Designing a minibinder against a DUF6471 domain-containing protein

How does a binder grip a surface where charged and oily side chains lie side by side? This largely helical site, on a DUF6471 domain-containing protein from Alphaproteobacteria, mixes lysines and arginines with methionine, tyrosine and a few acids. Covering it means displacing water without leaving buried charges unpaired.

Target sequence: MKTDDKWISLVKGILRAEMTRRGITYDQLSERLAANGVNETPVNLRNKVARGGFSAAFFVQCLSVMGAVTVRLTDD

Starting minibinder: SEVIEVEVNGETVRFDLDMPVIFFDVPVGDKYYFDIEYEKKKGGEGPYKIEIFLMDKENNDVIKSRVVKARTKEELVEKLRKELKELLEWISQ

Predicted complex (target, then binder):
């Protein structure tokens, strides 16, 4: 995937914004995913998020275990 | 509050060290960017961790990565500056 793909940047930014707002580190995200049957190490999570090319299912899984109920996209 | 400011490739990046986690992307020329992640560790080696990914803009591949761990904010700044300088030098080759 190309670096100028604004959709990749958007979903990466949404995940990171939720982590920052809720104070959730990759260690804690990994623990929450594992508690919900999704096995991802903190290192794999970090790399997957940094690349930004993750599946929609992975995106929803991460948001869900962090407690997100809705996702607002930018008006841009 | 516990804030540090570090210049990264001409851009000032501000870390509020009281935050559990912070993310920054800083452009480096036309081909690269730094993906910088701050994490406040609990109960381990030092309370502060920064990970720096040198990223390829075209493919979002991780070209290089560095990990900085520090017990104090002064140590964090020193180590962070060193790693950034080394990465910028590598890019300039």
């Amino acid at each position: 995937m190309k670096t100028d793909d604004k959709w990749i940047s958007l979903v990466k930014g949404i995940l990171r914004a939720e982590m920052t707002r809720r104070g959730i580190t990759y260690d804690q995200l990994s623990e929450r995913l594992a508690a919900n049957g999704v096995n991802e190490t903190p290192v794999n999570l970090r790399n997957k998020v940094a690349r930004g090319g993750f599946s929609a299912a992975f995106f929803v899984q991460c948001l869900s275990v962090m407690g997100a109920v809705t996702v607002r996209l930018t008006d841009d | 509050s516990e804030v540090i400011e570090v210049e990264v490739n001409g851009e000032t990046v501000r870390f509020d060290l009281d935050m559990p986690v912070i993310f920054f992307d800083v452009p480096v020329g036309d081909k690269y960017y730094f993906d910088i992640e701050y994490e406040k560790k609990k109960g381990g080696e030092g309370p502060y961790k920064i990970e720096i990914f040198l990223m390829d803009k075209e493919n979002n591949d991780v070209i290089k990565s560095r990990v900085v761990k520090a017990r104090t904010k002064e140590e964090l700044v020193e180590k962070l500056r060193k790693e950034l300088k080394e990465l910028l030098e590598w890019i300039s080759q």

Every structure and every effect on binding described here is computed, not measured. Each mutant is made from the running best and compared with it. Target residues are marked as such, and all others belong to the binder.

Mutant 1. Problem: Would dropping F23R with D35A from the panel mean missing a better binder? Solution: No, predicted binding declines sharply. In the starting design, F23 on strand 3 rests against target R16, M19 and Y26, while D35 on strand 4 forms salt bridges with target K12 and R16. The mutant cannot be placed reliably. Lost packing and lost charge pairing are both plausible causes, and neither change is kept.

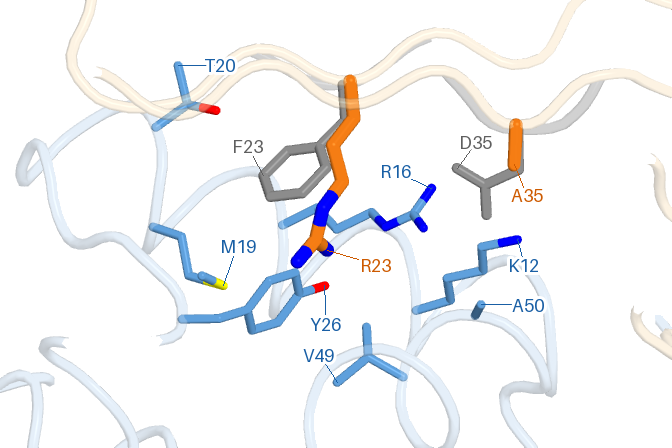
F23R and D35A laid onto the earlier pose, with old side chains gray, new ones orange and target residues, including K12, R16, M19 and Y26, blue. Throughout, dashed lines are the polar contacts of just the one model drawn; only those that persist from model to model count as bonds in the text.

Mutant 2. Problem: Is F23E harmful or helpful to the complex? Solution: Very harmful, by prediction, so F23 stays. The ring's contacts with target R16, M19 and Y26 give way to an uncertain binding mode. Even beside an arginine, an acid seems a poor substitute for a broad nonpolar face.

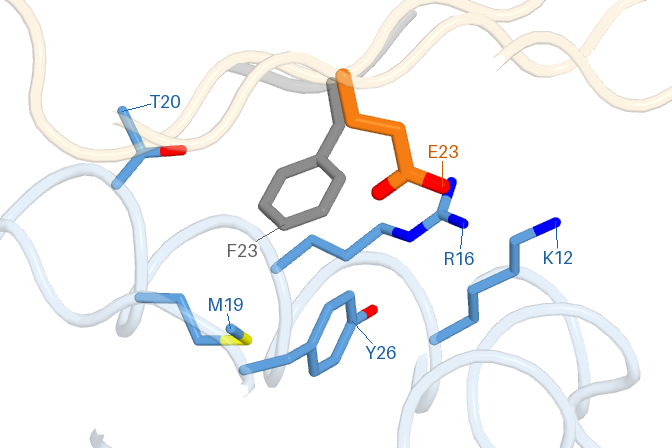
F23E laid onto the earlier pose, near target R16, M19 and Y26.

Mutant 3. Problem: Does N60D weaken or strengthen the binder's grip? Solution: Neither, the modelled grip is essentially unchanged. N60 on strand 6 lies against target R51, and aspartate keeps that contact while also reaching target A50. The added charge makes no salt bridge, which may explain the lack of gain. N60 stays.

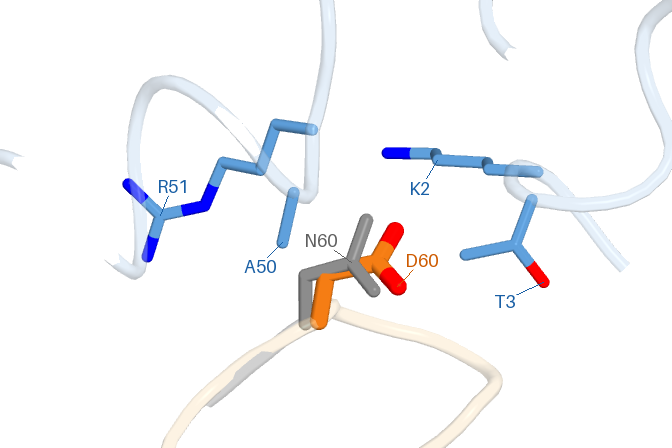
N60D near target A50 and R51, with the old binder laid onto the new pose.

Mutant 4. Problem: Would leaving out K57T mean overlooking a better binder? Solution: No, it is predicted to bind about the same. K57 sits in a loop with no lasting target contact, and threonine only grazes target D5, so little appears to be at stake. The change is not carried forward.

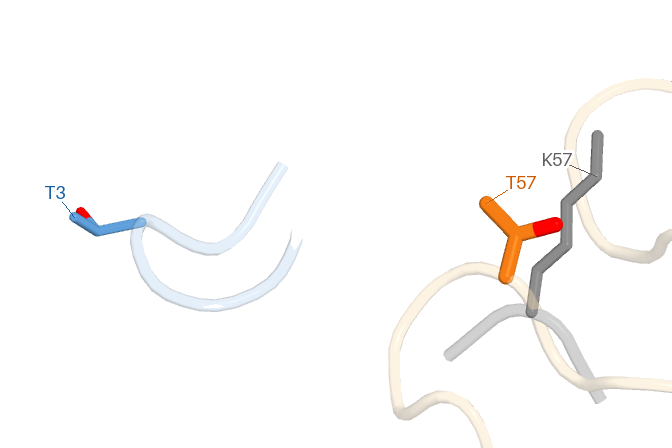
K57T beside target T3.

Mutant 5. Problem: Do V21Q and D25W together harm or help the complex? Solution: They greatly harm the predicted complex and are discarded. On strand 3, V21 brushes the target around M19 and I24, while D25 pairs with target K12 and R16. The mutant has no dependable placement. Trading those salt bridges for a bulky ring is a likely cost, but V21Q may contribute.

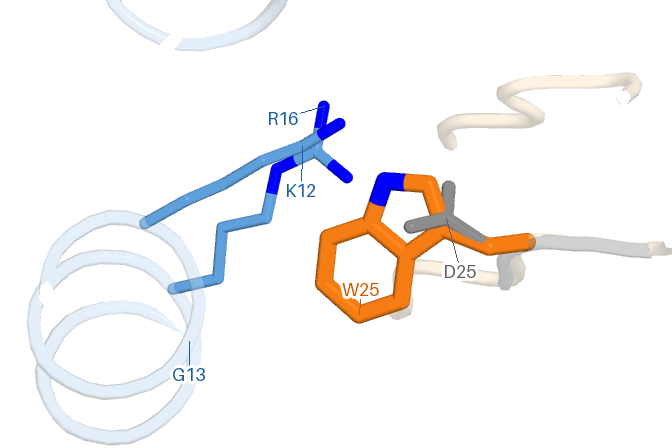
D25W laid onto the earlier pose, near target K12, G13 and R16.

Mutant 6. Problem: Does E39N loosen or tighten the hold on the target? Solution: Neither, the computed hold is much the same, and E39 stays. Both side chains lean on target T25 from strand 4. Asparagine removes a like charge near target D27, so relieving that repulsion seems insufficient by itself.

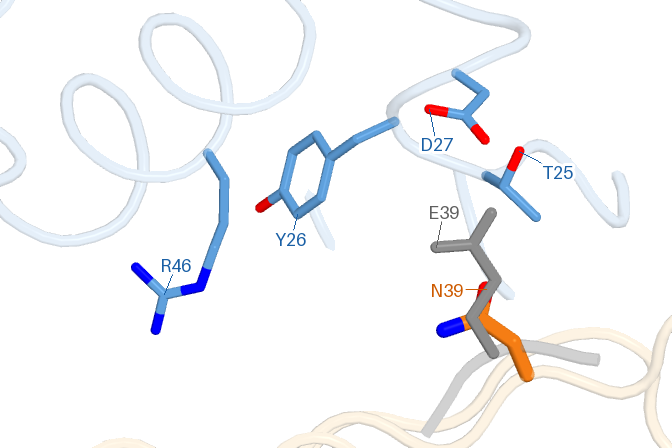
E39N with target T25, Y26, D27 and R46.

Mutant 7. Problem: If F23L with E58L leaves the panel, is a better binder lost? Solution: No, expected binding declines, so the pair goes. L23 keeps contact with target R16 and M19 but loses target Y26. New backbone hydrogen bonds link L23 to target T20 and F24 to target R16, apparently without compensating. Loop position 58 shifts its faint touch from target M1 to target K2. This mutant cannot separate the two changes.

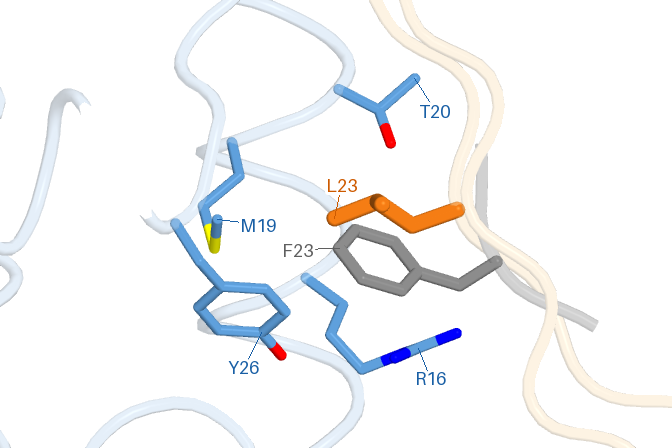
F23L with target R16, M19, T20 and Y26.

Mutant 8. Problem: Is E39L harmful or helpful to the complex? Solution: Harmful, in the prediction, and it is not kept. Glutamate lies against target T25, whereas the leucine mutant has no trustworthy pose. Since asparagine is tolerated, charge loss alone is an unlikely cause, and the contacts offer no other.

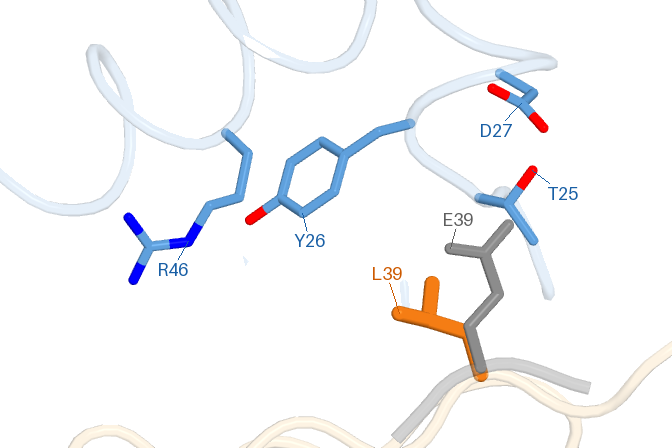
E39L with target T25, Y26, D27 and R46.

Mutant 9. Problem: Does E39F weaken or strengthen the grip? Solution: It strengthens the predicted grip, and this mutant becomes the running best. Phenylalanine keeps the contact with target T25, adds target Y26 and removes the acid near target D27. Elsewhere, V21 settles against target M19 and I24, and N60 hydrogen-bonds to the backbone of target R51. The wider nonpolar contact plausibly supplies the gain.

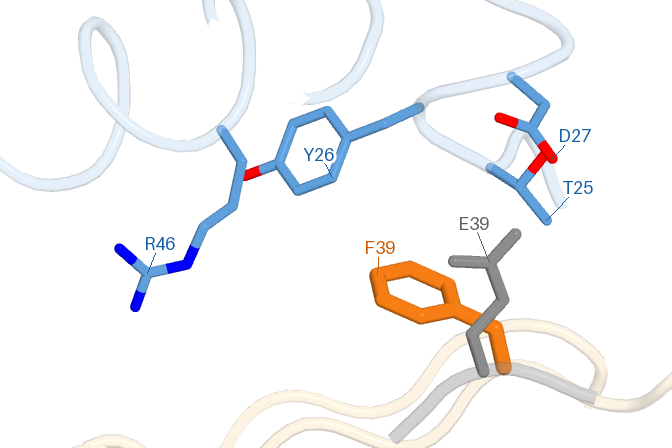
E39F with target T25, Y26, D27 and R46.

Mutant 10. Problem: Would dropping E37Q with E51H mean missing a better binder? Solution: No, predicted binding falls steeply, and the pair is set aside. In the running best, E37 on strand 4 lies along target R46 and forms a salt bridge with it, while E51 on strand 5 has no stable contact. The mutant's placement is uncertain. Suspicion falls on E37Q, though two acids disappear together.

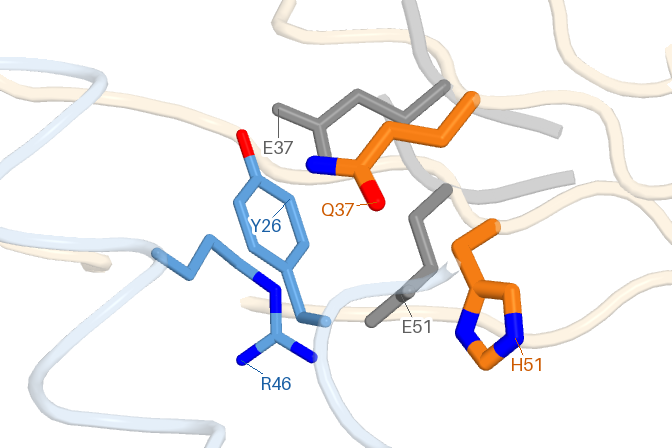
E37Q and E51H with target Y26 and R46.

Mutant 11. Problem: Is E37Q alone harmful or helpful? Solution: Severely harmful to the modelled complex, so E37 stays. Again no reliable pose emerges. Glutamine has nearly the shape of glutamate but no charge, which suggests that the salt bridge to target R46 is what matters here.

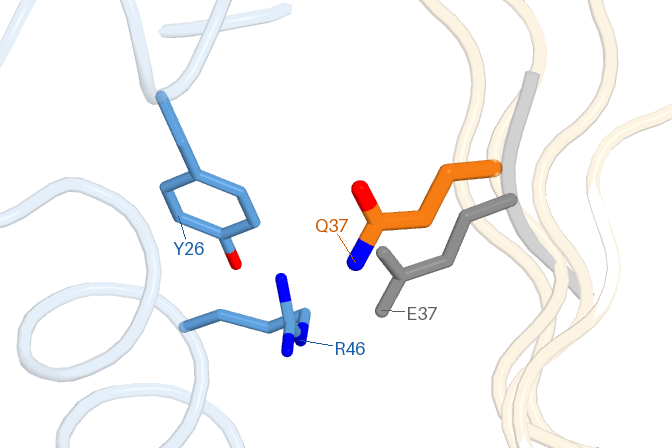
E37Q with target Y26 and R46.

Mutant 12. Problem: Does V62I loosen or tighten the binder's hold? Solution: It loosens the predicted hold, and the running best stands. V62 on strand 6 skims target R46, whereas the larger isoleucine presses on target R51. Salt bridges form from D35 to target K12 and from E51 to target R46. However, D35 and E37 lose theirs to target R46, and V21 loses its backbone hydrogen bond to target T20. These losses may outweigh the gains.

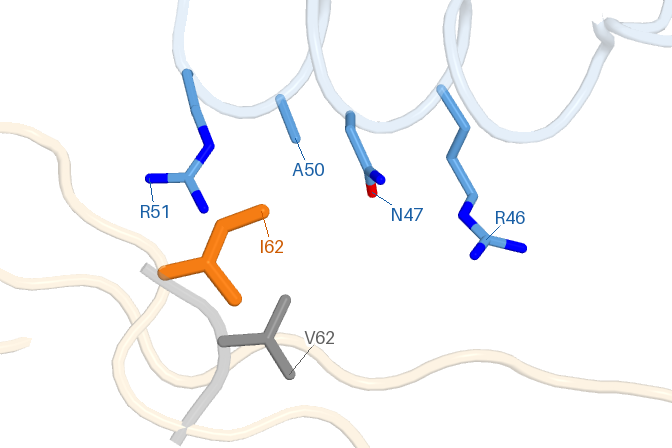
V62I with target R46, N47, A50 and R51.

Mutant 13. Problem: Would omitting Y33W mean passing over a better binder? Solution: No, computed binding declines, so Y33 stays. This strand 4 tyrosine hydrogen-bonds to target K12, while tryptophan only brushes target K12 and A50. V21 also loses its packing against target I24, and N60 its bond to the backbone of target R51. The tyrosine hydroxyl probably offers more than a larger ring does.

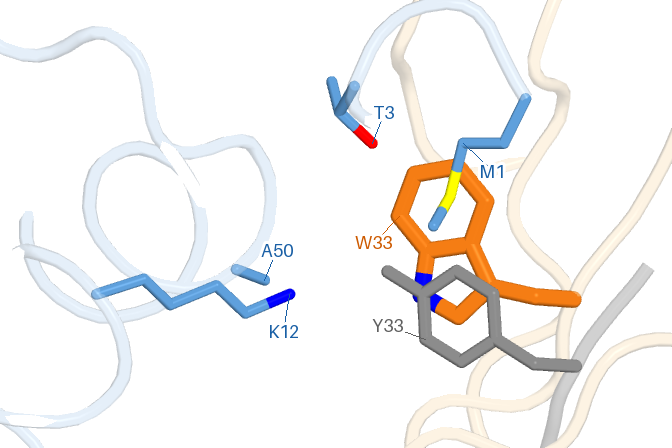
Y33W with target M1, T3, K12 and A50.

Mutant 14. Problem: Are F39E and V62I together harmful or helpful? Solution: Helpful, by prediction, and this mutant becomes the running best. I62 exchanges valine's light touch on target R46 for packing against target N47 and R51. The restored E39 gives up target Y26 and again sits near target D27, but E37 now meets that tyrosine, K41 pairs with target D27, and D35 pairs with target K12. V21 loses some packing. This is simply the starting design plus V62I, so isoleucine appears to help alongside E39 although it hurts alongside F39.

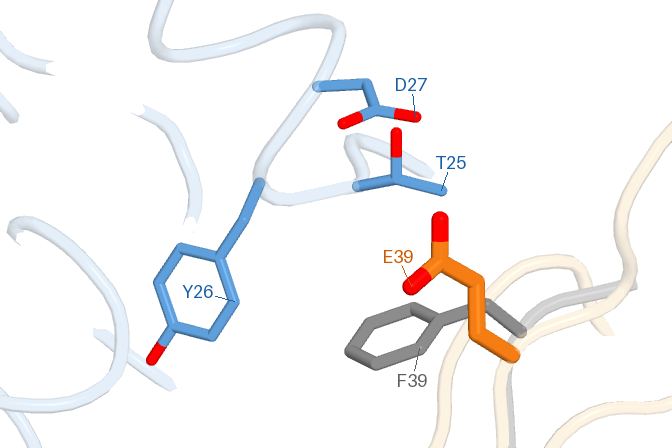
F39E with target T25, Y26 and D27.

Mutant 15. Problem: Does F23L alone weaken or strengthen the grip? Solution: It weakens the modelled grip and is not kept. Leucine again holds target R16 and M19 and gains a backbone hydrogen bond to target T20, but misses target Y26. Among other shifts, the salt bridge from K41 to target D27 disappears. Leucine seems too short to span the patch that phenylalanine covers.

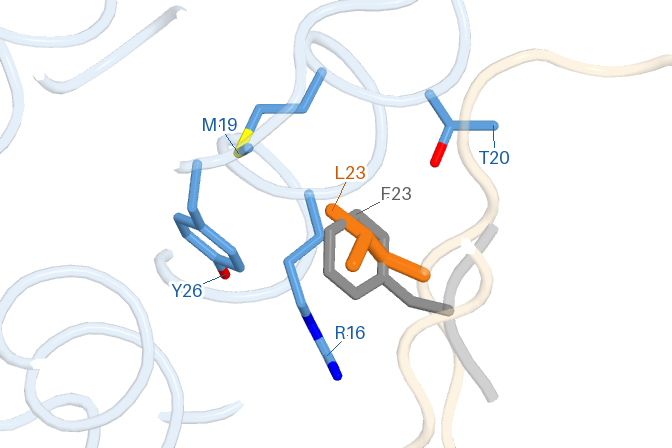
F23L with target R16, M19, T20 and Y26.

Mutant 16. Problem: Would dropping F23W with E58N cost the panel a better binder? Solution: No, predicted binding is far weaker, and both are dropped. Tryptophan lies against target G13 and R16, abandoning target M19 and Y26. N58 loses the contact that E58 makes with target K2. A poor fit for the larger ring is plausible, but neither change can be blamed alone.

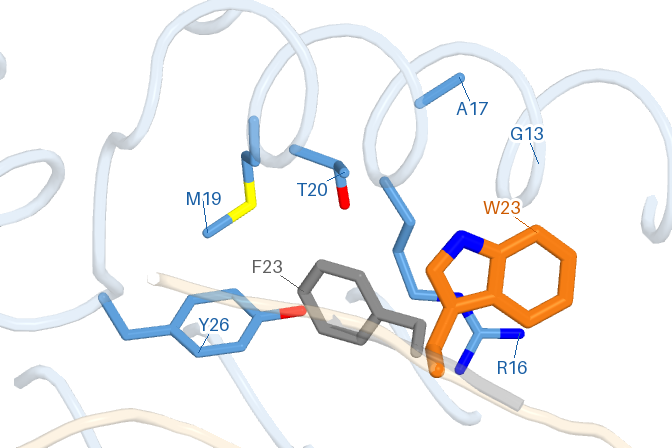
F23W with target G13, R16, M19 and Y26.

Mutant 17. Problem: Is E51H harmful or helpful to the complex? Solution: Helpful, as computed, and this mutant becomes the running best. Histidine still rests against target R46 but gives up the salt bridge and backbone hydrogen bond of E51. E39 now pairs with that arginine, and E58 with target K2. Meanwhile, D25 loses its bridge to target R16, and E37 and E39 lose some packing. The gain may come from rearranged charge pairs, though the contacts do not settle it.

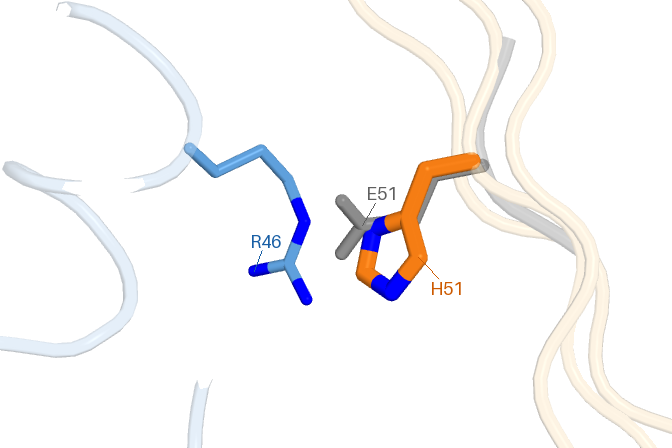
E51H beside target R46.

Mutant 18. Problem: Does F53Q weaken or strengthen the grip? Solution: Neither, the expected grip is essentially unchanged, and F53 stays. On strand 5, phenylalanine covers target R46, N47 and A50, whereas glutamine hydrogen-bonds to target N47. E58 also loses its salt bridge with target K2. The polar bond appears roughly to offset the losses.

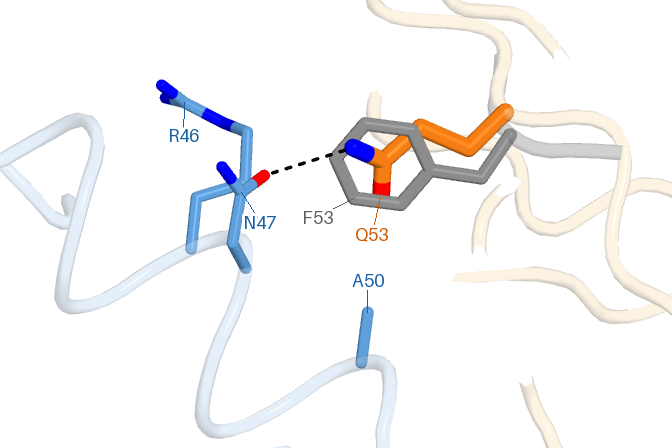
F53Q with target R46, N47 and A50.

The overall best is mutant 17, which differs from the start by E51H and V62I. It is predicted to bind far better than the starting design, through a confidently modelled interface.

Final sequence: SEVIEVEVNGETVRFDLDMPVIFFDVPVGDKYYFDIEYEKKKGGEGPYKIHIFLMDKENNDIIKSRVVKARTKEELVEKLRKELKELLEWISQ

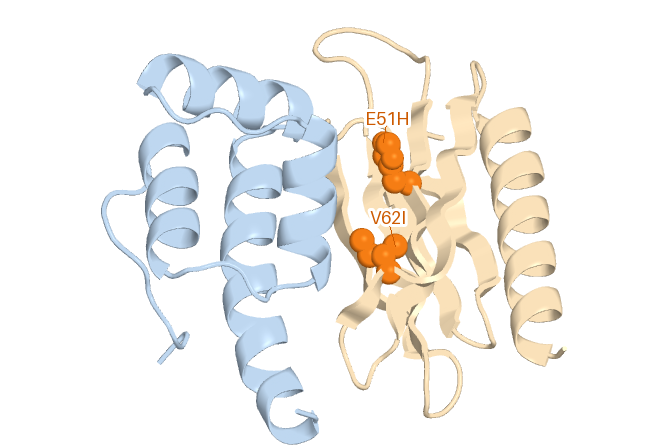
The whole final complex, with the target pale blue, the binder pale orange and the changed side chains H51 and I62 as orange spheres.

What does this target want from a binder? The predictions favor a sheet that combines acids with closely fitted packing. Phenylalanine at position 23 spans target R16, M19 and Y26, and every mutant replacing it fares worse. Position 37 needs its negative charge, apparently for target R46, which E39 also engages. D25 and D35 face target K12 and R16 and seem worth keeping, although neither is changed alone. Tyrosine is preferred to tryptophan at position 33.

The predictions also favor histidine at 51 against target R46, and isoleucine at 62 against target N47 and R51 when position 39 is glutamate. Positions 53, 57 and 60 tolerate the polar replacements tried, without gain. The computed results argue against neutralizing E37, placing leucine at 39 or combining F39 with I62, two residues that each help separately.